The target is a DUF771 domain-containing protein from Sporolactobacillus: MPDVQVIVDNQFLAQEVDKVIGQRLSDMGVGTYWTMQRLEYETGHKRDWIKDHILSDPALFREPRPIAKIVKGQWLFRAKGMSEHLDKLFDQL

Its site combines a helical stretch, bearing both charged and hydrophobic side chains, with neighbouring loops and strands.

The starting binder is a nanobody whose binding loops are called CDR1, CDR2 and CDR3: QVQLVESGGGVVQAGGSLRLSCAASGSGFSVLIFAWYRQAPGNVRRLVAAIGKSKSKTNYEDSVRGRFTISRDNAENTVSLQMNSLKPEDTAIYYCNVLEVFDGDIPGERSWGQGTQVTVSS

In silico complex, binder last:
Amino acid sequence: MPDVQVIVDNQFLAQEVDKVIGQRLSDMGVGTYWTMQRLEYETGHKRDWIKDHILSDPALFREPRPIAKIVKGQWLFRAKGMSEHLDKLFDQL
Amino acid sequence: QVQLVESGGGVVQAGGSLRLSCAASGSGFSVLIFAWYRQAPGNVRRLVAAIGKSKSKTNYEDSVRGRFTISRDNAENTVSLQMNSLKPEDTAIYYCNVLEVFDGDIPGERSWGQGTQVTVSS
Repeated sequence: MPDVQVIVDNQFLAQEVDKVIGQRLSDMGVGTYWTMQRLEYETGHKRDWIKDHILSDPALFREPRPIAKIVKGQWLFRAKGMSEHLDKLFDQL
Repeated sequence: QVQLVESGGGVVQAGGSLRLSCAASGSGFSVLIFAWYRQAPGNVRRLVAAIGKSKSKTNYEDSVRGRFTISRDNAENTVSLQMNSLKPEDTAIYYCNVLEVFDGDIPGERSWGQGTQVTVSS
């Protein structure tokens, strides 16, 4: 039988890669975490502003369940904890 | 890479006070959060106190709250820990470190100094 060559849409391939990564992260309990890119989206600010105005708060690092940490060179944030923290910052305006 | 030098440890009787100091050096960075950690024999290193860029933003381990005061000097890139009402359970090697200092998206590797021994005798 002849081989079928399929030109995979780049968007479709990206979606399949994201699905596999999401499943692996969910298996590790990481699916409830935000990255810095998500925090930029949620706040409407760029990384440097977030570092100076949000990540400069030591409450984010309180043991035993820190809201923020760095894993292998990347920021990770607990989505629920960070959302609550941002709500508190908003209330203080 | 951030270099950290702790000082001010020593032997003190229970109820006494000590002030620890730490200088951070390195090029091209500003420290977002200074922190003090301690490690008692046989235990993991644990966070004791942290202070953010705004000096009013502080956090303390529950067991030291009200007794220890963290402060920083942003111009000198130094952090201090005033320890009052010391108890034997405060005996540990104390280390300072930075919770975050970054250039771009890649965090700098943190290194630990030698620490400074605090011994509280009863």

Numbering is sequential along each chain, not by an antibody scheme. All structures and changes in binding here come from computation, not experiment. Each round mutates the baseline, the best design so far.

## Round 1

Q: The starting binder has no reliable pose, so its contacts are unknown. What does adding positive charge through G52R (CDR2) and D105K (CDR3) do?

A: Predicted affinity decreases. No dependable pose emerges to explain why, and the start remains the baseline.

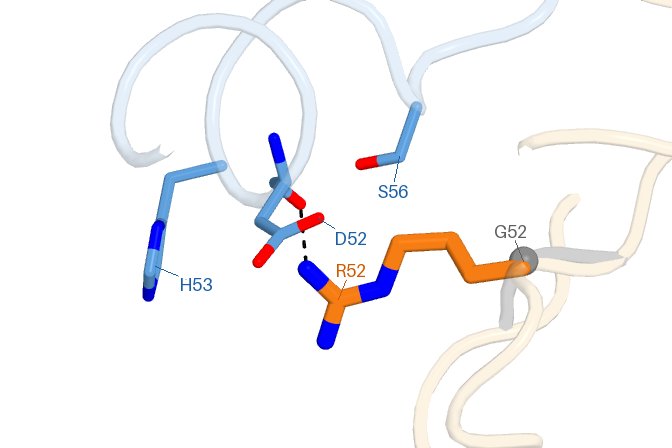
G52R near target Asp52, His53 and Ser56, with the old binder overlaid on the new pose (old side chain gray, new orange, target blue). Throughout, dashed lines are the polar contacts of just the one model drawn; the text counts only contacts that most of the models share.

## Round 2

Q: I33H makes a CDR1 position more polar, while G52I adds hydrophobic bulk. How does the pair fare?

A: It comes out behind in the prediction and is dropped. Placement stays uncertain.

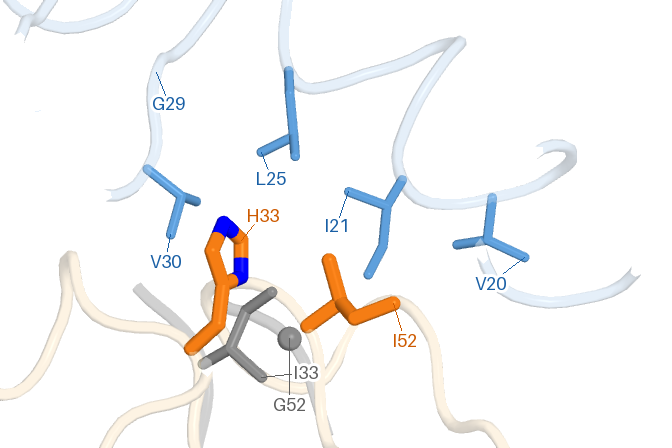
I33H and G52I overlaid, with target Val20, Ile21 and Leu25.

## Round 3

Q: In CDR3, F102V, D105S and P107R replace an aromatic ring, an acid and a rigid proline. What follows?

A: Predicted binding is weaker, with no trustworthy contacts to interpret. The baseline stands.

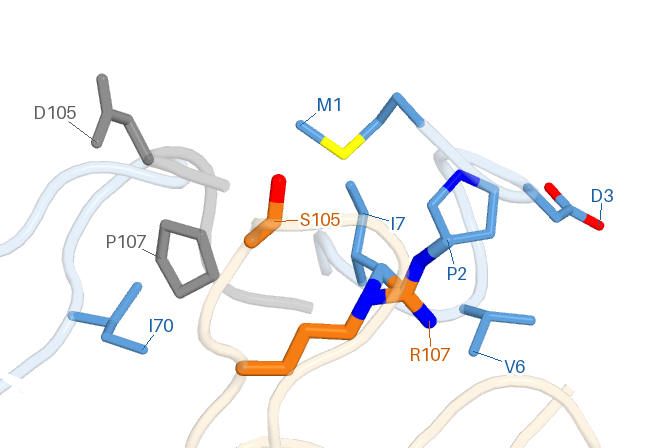
P107R and D105S overlaid, with target Asp3, Ile7 and Ile70.

## Round 4

Q: S54D adds an acid to CDR2, while E100L and P107V put branched hydrophobic residues in CDR3. What is the effect?

A: Predicted affinity decreases, and the pose remains unresolved. None is kept.

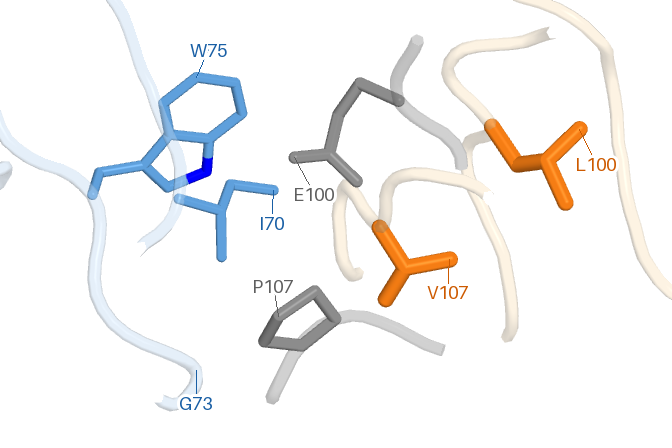
P107V and E100L, with target Ile70, Gly73 and Trp75.

## Round 5

Q: How does G52R fare alongside F102L, which swaps a CDR3 ring for an aliphatic chain?

A: The variant falls behind in the prediction and is discarded, again without a settled pose.

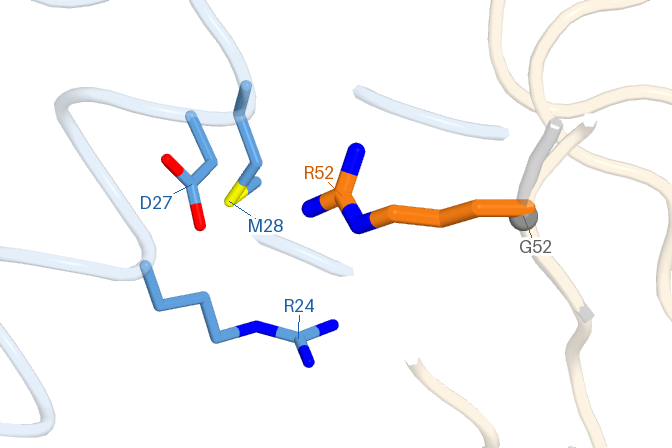
G52R overlaid, with target Arg24, Asp27 and Met28.

## Round 6

Q: I51W, K57Q and N59E make CDR2 bulkier and more negative, while I106G removes a CDR3 side chain. What happens?

A: Predicted binding is far stronger, and this becomes the baseline. A credible pose appears: binder Gln57 rests against target Asp57, and binder Glu59 meets target Ala59, though near the like charge of that aspartate. The binder's Gly106 backbone hydrogen-bonds to target Lys51, while its Trp51 only grazes target Pro58. Glycine may let CDR3 approach more closely, but no single mutation can take the credit.

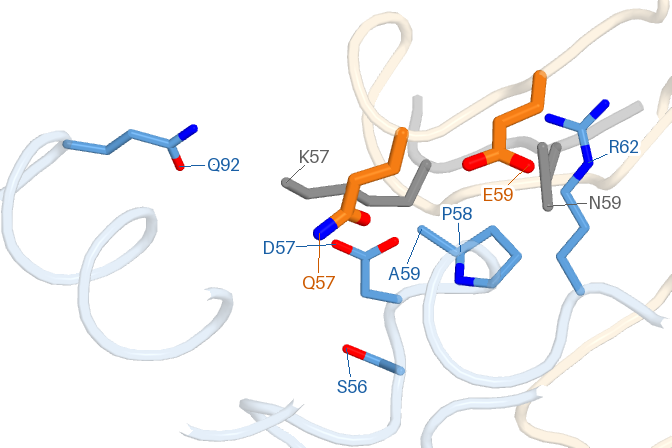
N59E and K57Q, with target Asp57, Ala59 and Arg62.

## Round 7

Q: Binder Leu32 lies against target Leu55 and Ser56, and binder Trp51 skims target Pro58. Binder Arg110 contacts target Phe61, hydrogen-bonds to its backbone and forms a salt bridge with target Glu63. What do L32I, W51I and R110F do?

A: Predicted affinity increases, and all are carried forward. Binder Ile32 and Ile51 keep their predecessors' contacts, so the tryptophan seems dispensable. Binder Phe110 sits against target Phe61, and binder Lys53 gains a salt bridge to target Asp52. These gains plausibly outweigh the lost arginine bonds and the lost framework contacts with target Arg62 and Glu63.

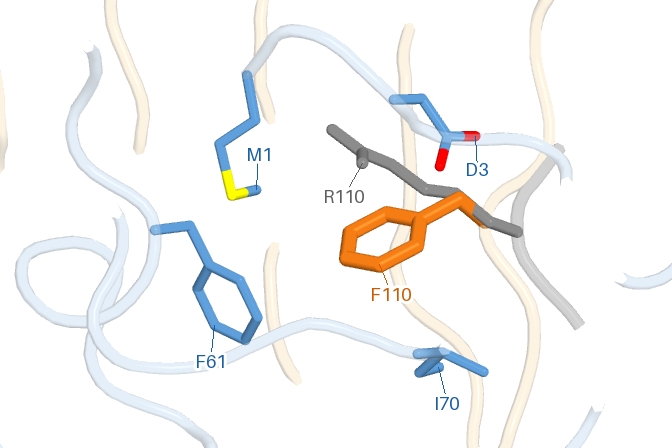
R110F overlaid, with target Phe61 and Ile70.

## Round 8

Q: Binder Ile32, Ile33 and Phe110 together cover target Leu55, Ser56, Pro58 and Phe61, while binder Asn97 has no lasting contact. What comes of I32F, I33V, N97G and F110G?

A: Predicted binding is much weaker, so the baseline holds. The pose becomes unreliable, perhaps because resizing several hydrophobic side chains spoils their fit.

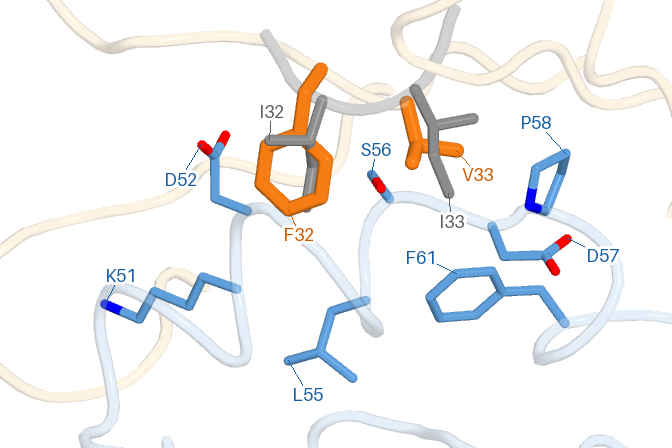
I33V and I32F, with target Leu55, Ser56, Pro58 and Phe61.

## Round 9

Q: Binder Ile51 brushes target Pro58, binder Lys53 pairs with target Asp52, and binder Gln57 touches target Asp57. How do I51F, K53L and Q57F compare?

A: They come out behind in the prediction and are dropped. Binder Phe57 spreads across target Ser56 to Pro58 and binder Ser54 gains hydrogen bonds, but the binder's Phe51 adds no contact and its Leu53 cannot form the salt bridge. Extra packing apparently does not replace that charge pair.

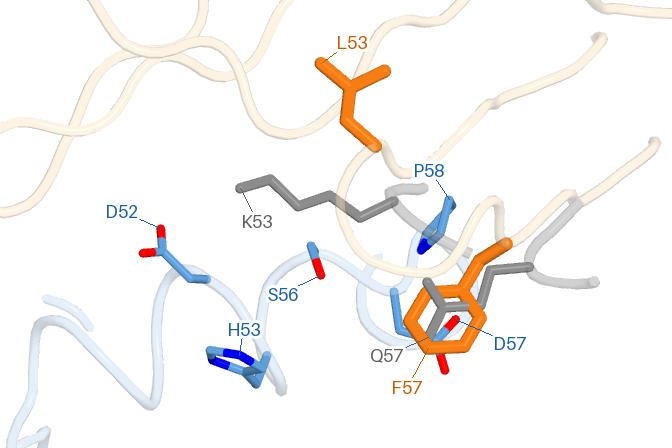
Q57F and K53L, with target Asp52, Ser56 and Asp57.

## Round 10

Q: The binder's Gly104 backbone hydrogen-bonds to target Asp48 and Lys51, its Gly108 grazes target Ile70, and its Phe110 meets target Phe61. What follows G104L, G108F and F110L?

A: Predicted affinity decreases sharply, and the baseline is unchanged. No reliable pose survives; CDR3 may need its small, flexible glycines, its aromatic ring, or both.

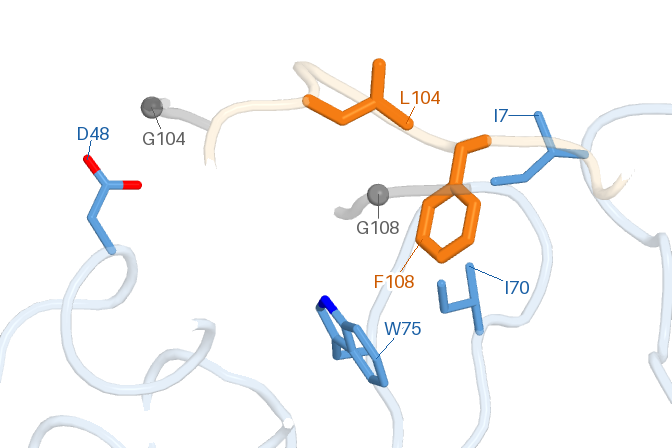
G104L and G108F laid onto the earlier pose, with target Asp48, Ile70 and Trp75.

## Round 11

Q: Binder Ser30 has no steady partner. Binder Pro107 touches target Ile70 and Gly73, with a backbone hydrogen bond to target Trp75. What do S30D and P107S bring?

A: The pair comes out ahead in the prediction and joins the baseline. Binder Asp30 forms a salt bridge with target Lys51, despite lying near target Asp52, and binder Gln57 gains a hydrogen bond to target Ser56. Binder Ser107 keeps only the contact with target Gly73, and CDR3 loses some backbone hydrogen bonds. The new charge pair may drive the gain, though it is not tested alone.

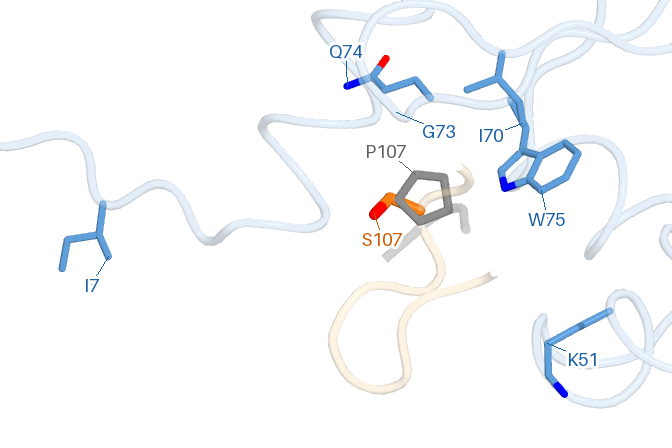
P107S, with target Ile70, Gly73 and Trp75.

## Round 12

Q: Binder Lys53 and Glu59 form salt bridges with target Asp52 and Arg62 respectively, yet each also sits near a like charge. What is the net effect of K53L and E59N?

A: Predicted binding is weaker, and neither is kept. Binder Leu53 touches target Asp52 and Ser56, and binder Asn59 hydrogen-bonds to target Arg62. The bridges seem worth more than the relief from repulsion.

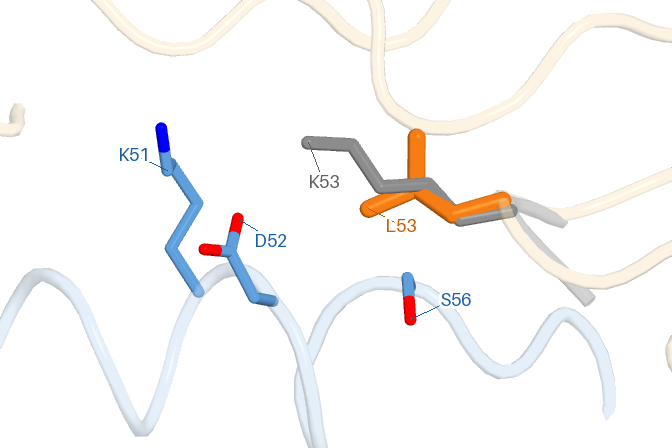
K53L, with target Lys51, Asp52 and Ser56.

## Round 13

Q: Binder Ile51 and Gly104 lightly touch target Pro58 and Arg47 respectively, binder Asp103 has no regular partner, and binder Phe110 spans target Phe61 and Ile70. How do I51D, D103Y, G104F and F110W fare?

A: Predicted affinity decreases, so the baseline stays. The binder's Tyr103 and Phe104 find no stable contact, and its Asp51 remains peripheral. Binder Trp110 meets target Phe61 but not Ile70, suggesting that the larger ring fits less well.

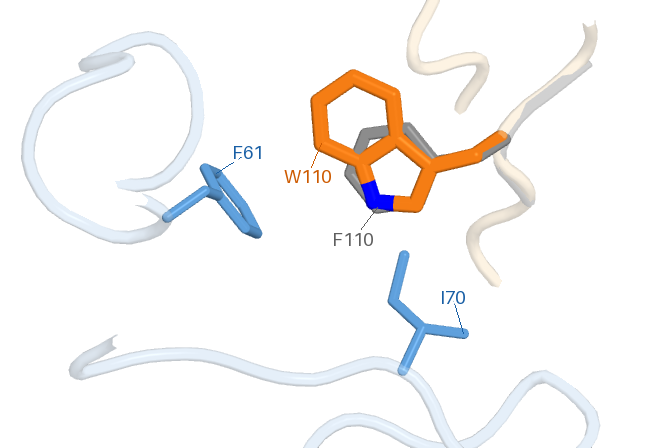
F110W, with target Phe61 and Ile70.

## Round 14

Q: K53I and E59N remove the charges paired with target Asp52 and Arg62, while S107P restores proline beside target Gly73. What results?

A: The variant lands far behind in the prediction and is discarded. Its pose is uncertain, but losing both bridges while stiffening CDR3 is a plausible cause.

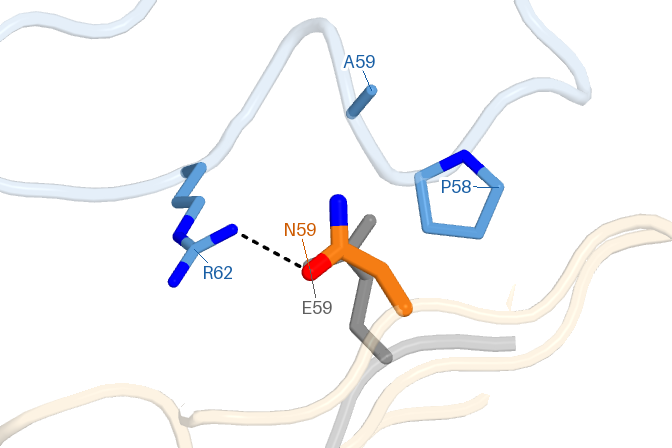
E59N, with target Pro58, Ala59 and Arg62.

## Round 15

Q: Binder Asp30 and Glu59 pair with target Lys51 and Arg62. Binder Gly108 shares a backbone hydrogen bond with target Gly73, and binder Phe110 covers target Phe61 and Ile70. What do D30V, E59V, G108V and F110M do?

A: Predicted binding is far weaker, and none is retained. Both salt bridges and the backbone bond disappear, and binder Met110 reaches only target Ile70. Binder Val108 now leans on target Lys51 and Trp75, apparently too little compensation.

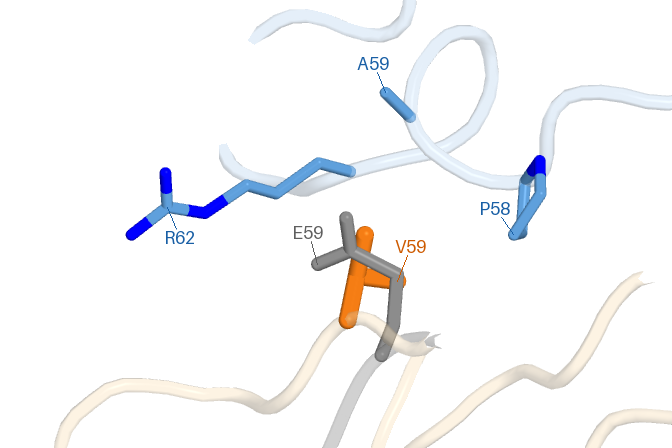
E59V, with target Pro58, Ala59 and Arg62.

## Round 16

Q: Binder Asp30 pairs with target Lys51, and binder Ile33 nestles against target Ser56, Pro58 and Phe61. Binder Gln57 hydrogen-bonds to target Ser56, and binder Ser107 touches target Gly73. What about D30Q, I33N, Q57V and S107Y?

A: Predicted affinity decreases greatly, leaving the baseline in place. The binder's Gln30 loses the salt bridge, its Val57 loses the hydrogen bond, and its Tyr107 adds no partner. Binder Asn33 bonds to the backbone of target Leu55 but leaves target Pro58 and Phe61. Both polar and hydrophobic losses probably contribute.

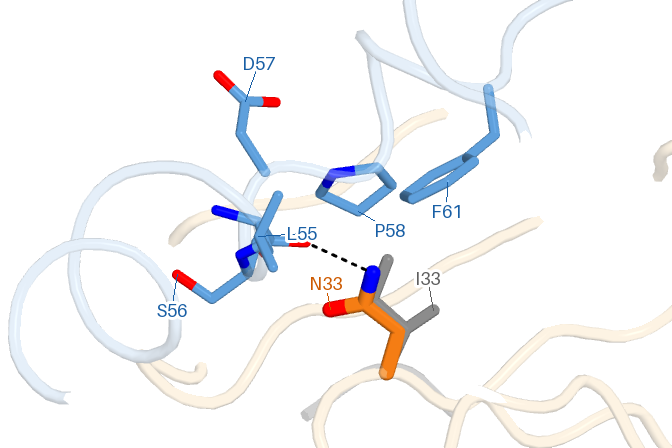
I33N, with target Leu55, Pro58 and Phe61.

## What the target wants

The best design overall comes from round 11 and carries S30D, L32I, K57Q, N59E, I106G, P107S and R110F. Its predicted binding is far stronger than the start's.

Its sequence is: QVQLVESGGGVVQAGGSLRLSCAASGSGFDVIIFAWYRQAPGNVRRLVAAIGKSKSQTEYEDSVRGRFTISRDNAENTVSLQMNSLKPEDTAIYYCNVLEVFDGDGSGEFSWGQGTQVTVSS

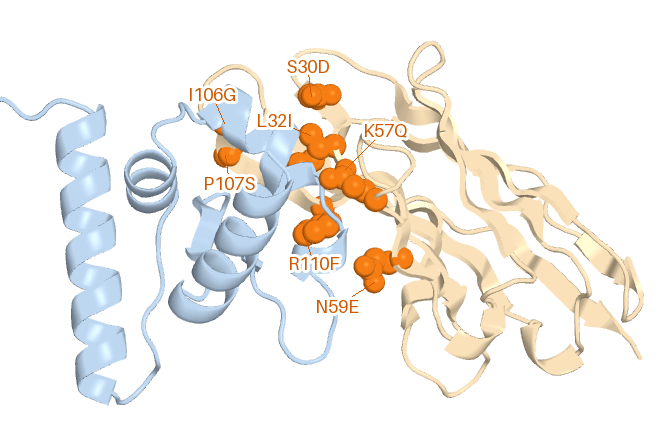
The final complex, target pale blue and binder pale orange, with side chains that differ from the start as orange spheres.

Because mutations always come in groups, individual preferences are inferences. The predictions favor complementary charges: acids at binder positions 30 and 59 for target Lys51 and Arg62, and lysine at 53 for target Asp52. Binder Gln57 adds a hydrogen bond to target Ser56.

They also favor a fitted hydrophobic patch. Binder Ile32 and Ile33 cover target Leu55, Pro58 and Phe61, while binder Leu99 and Phe110 cover target Phe61, Ile70 and Trp75. Small residues at binder positions 106 to 108 suit backbone bonding to target Gly73 and Trp75.

The predictions disfavor trading the salt bridges for neutral side chains, crowding CDR3 with bulky residues, and replacing the binder's Ile33 or Phe110.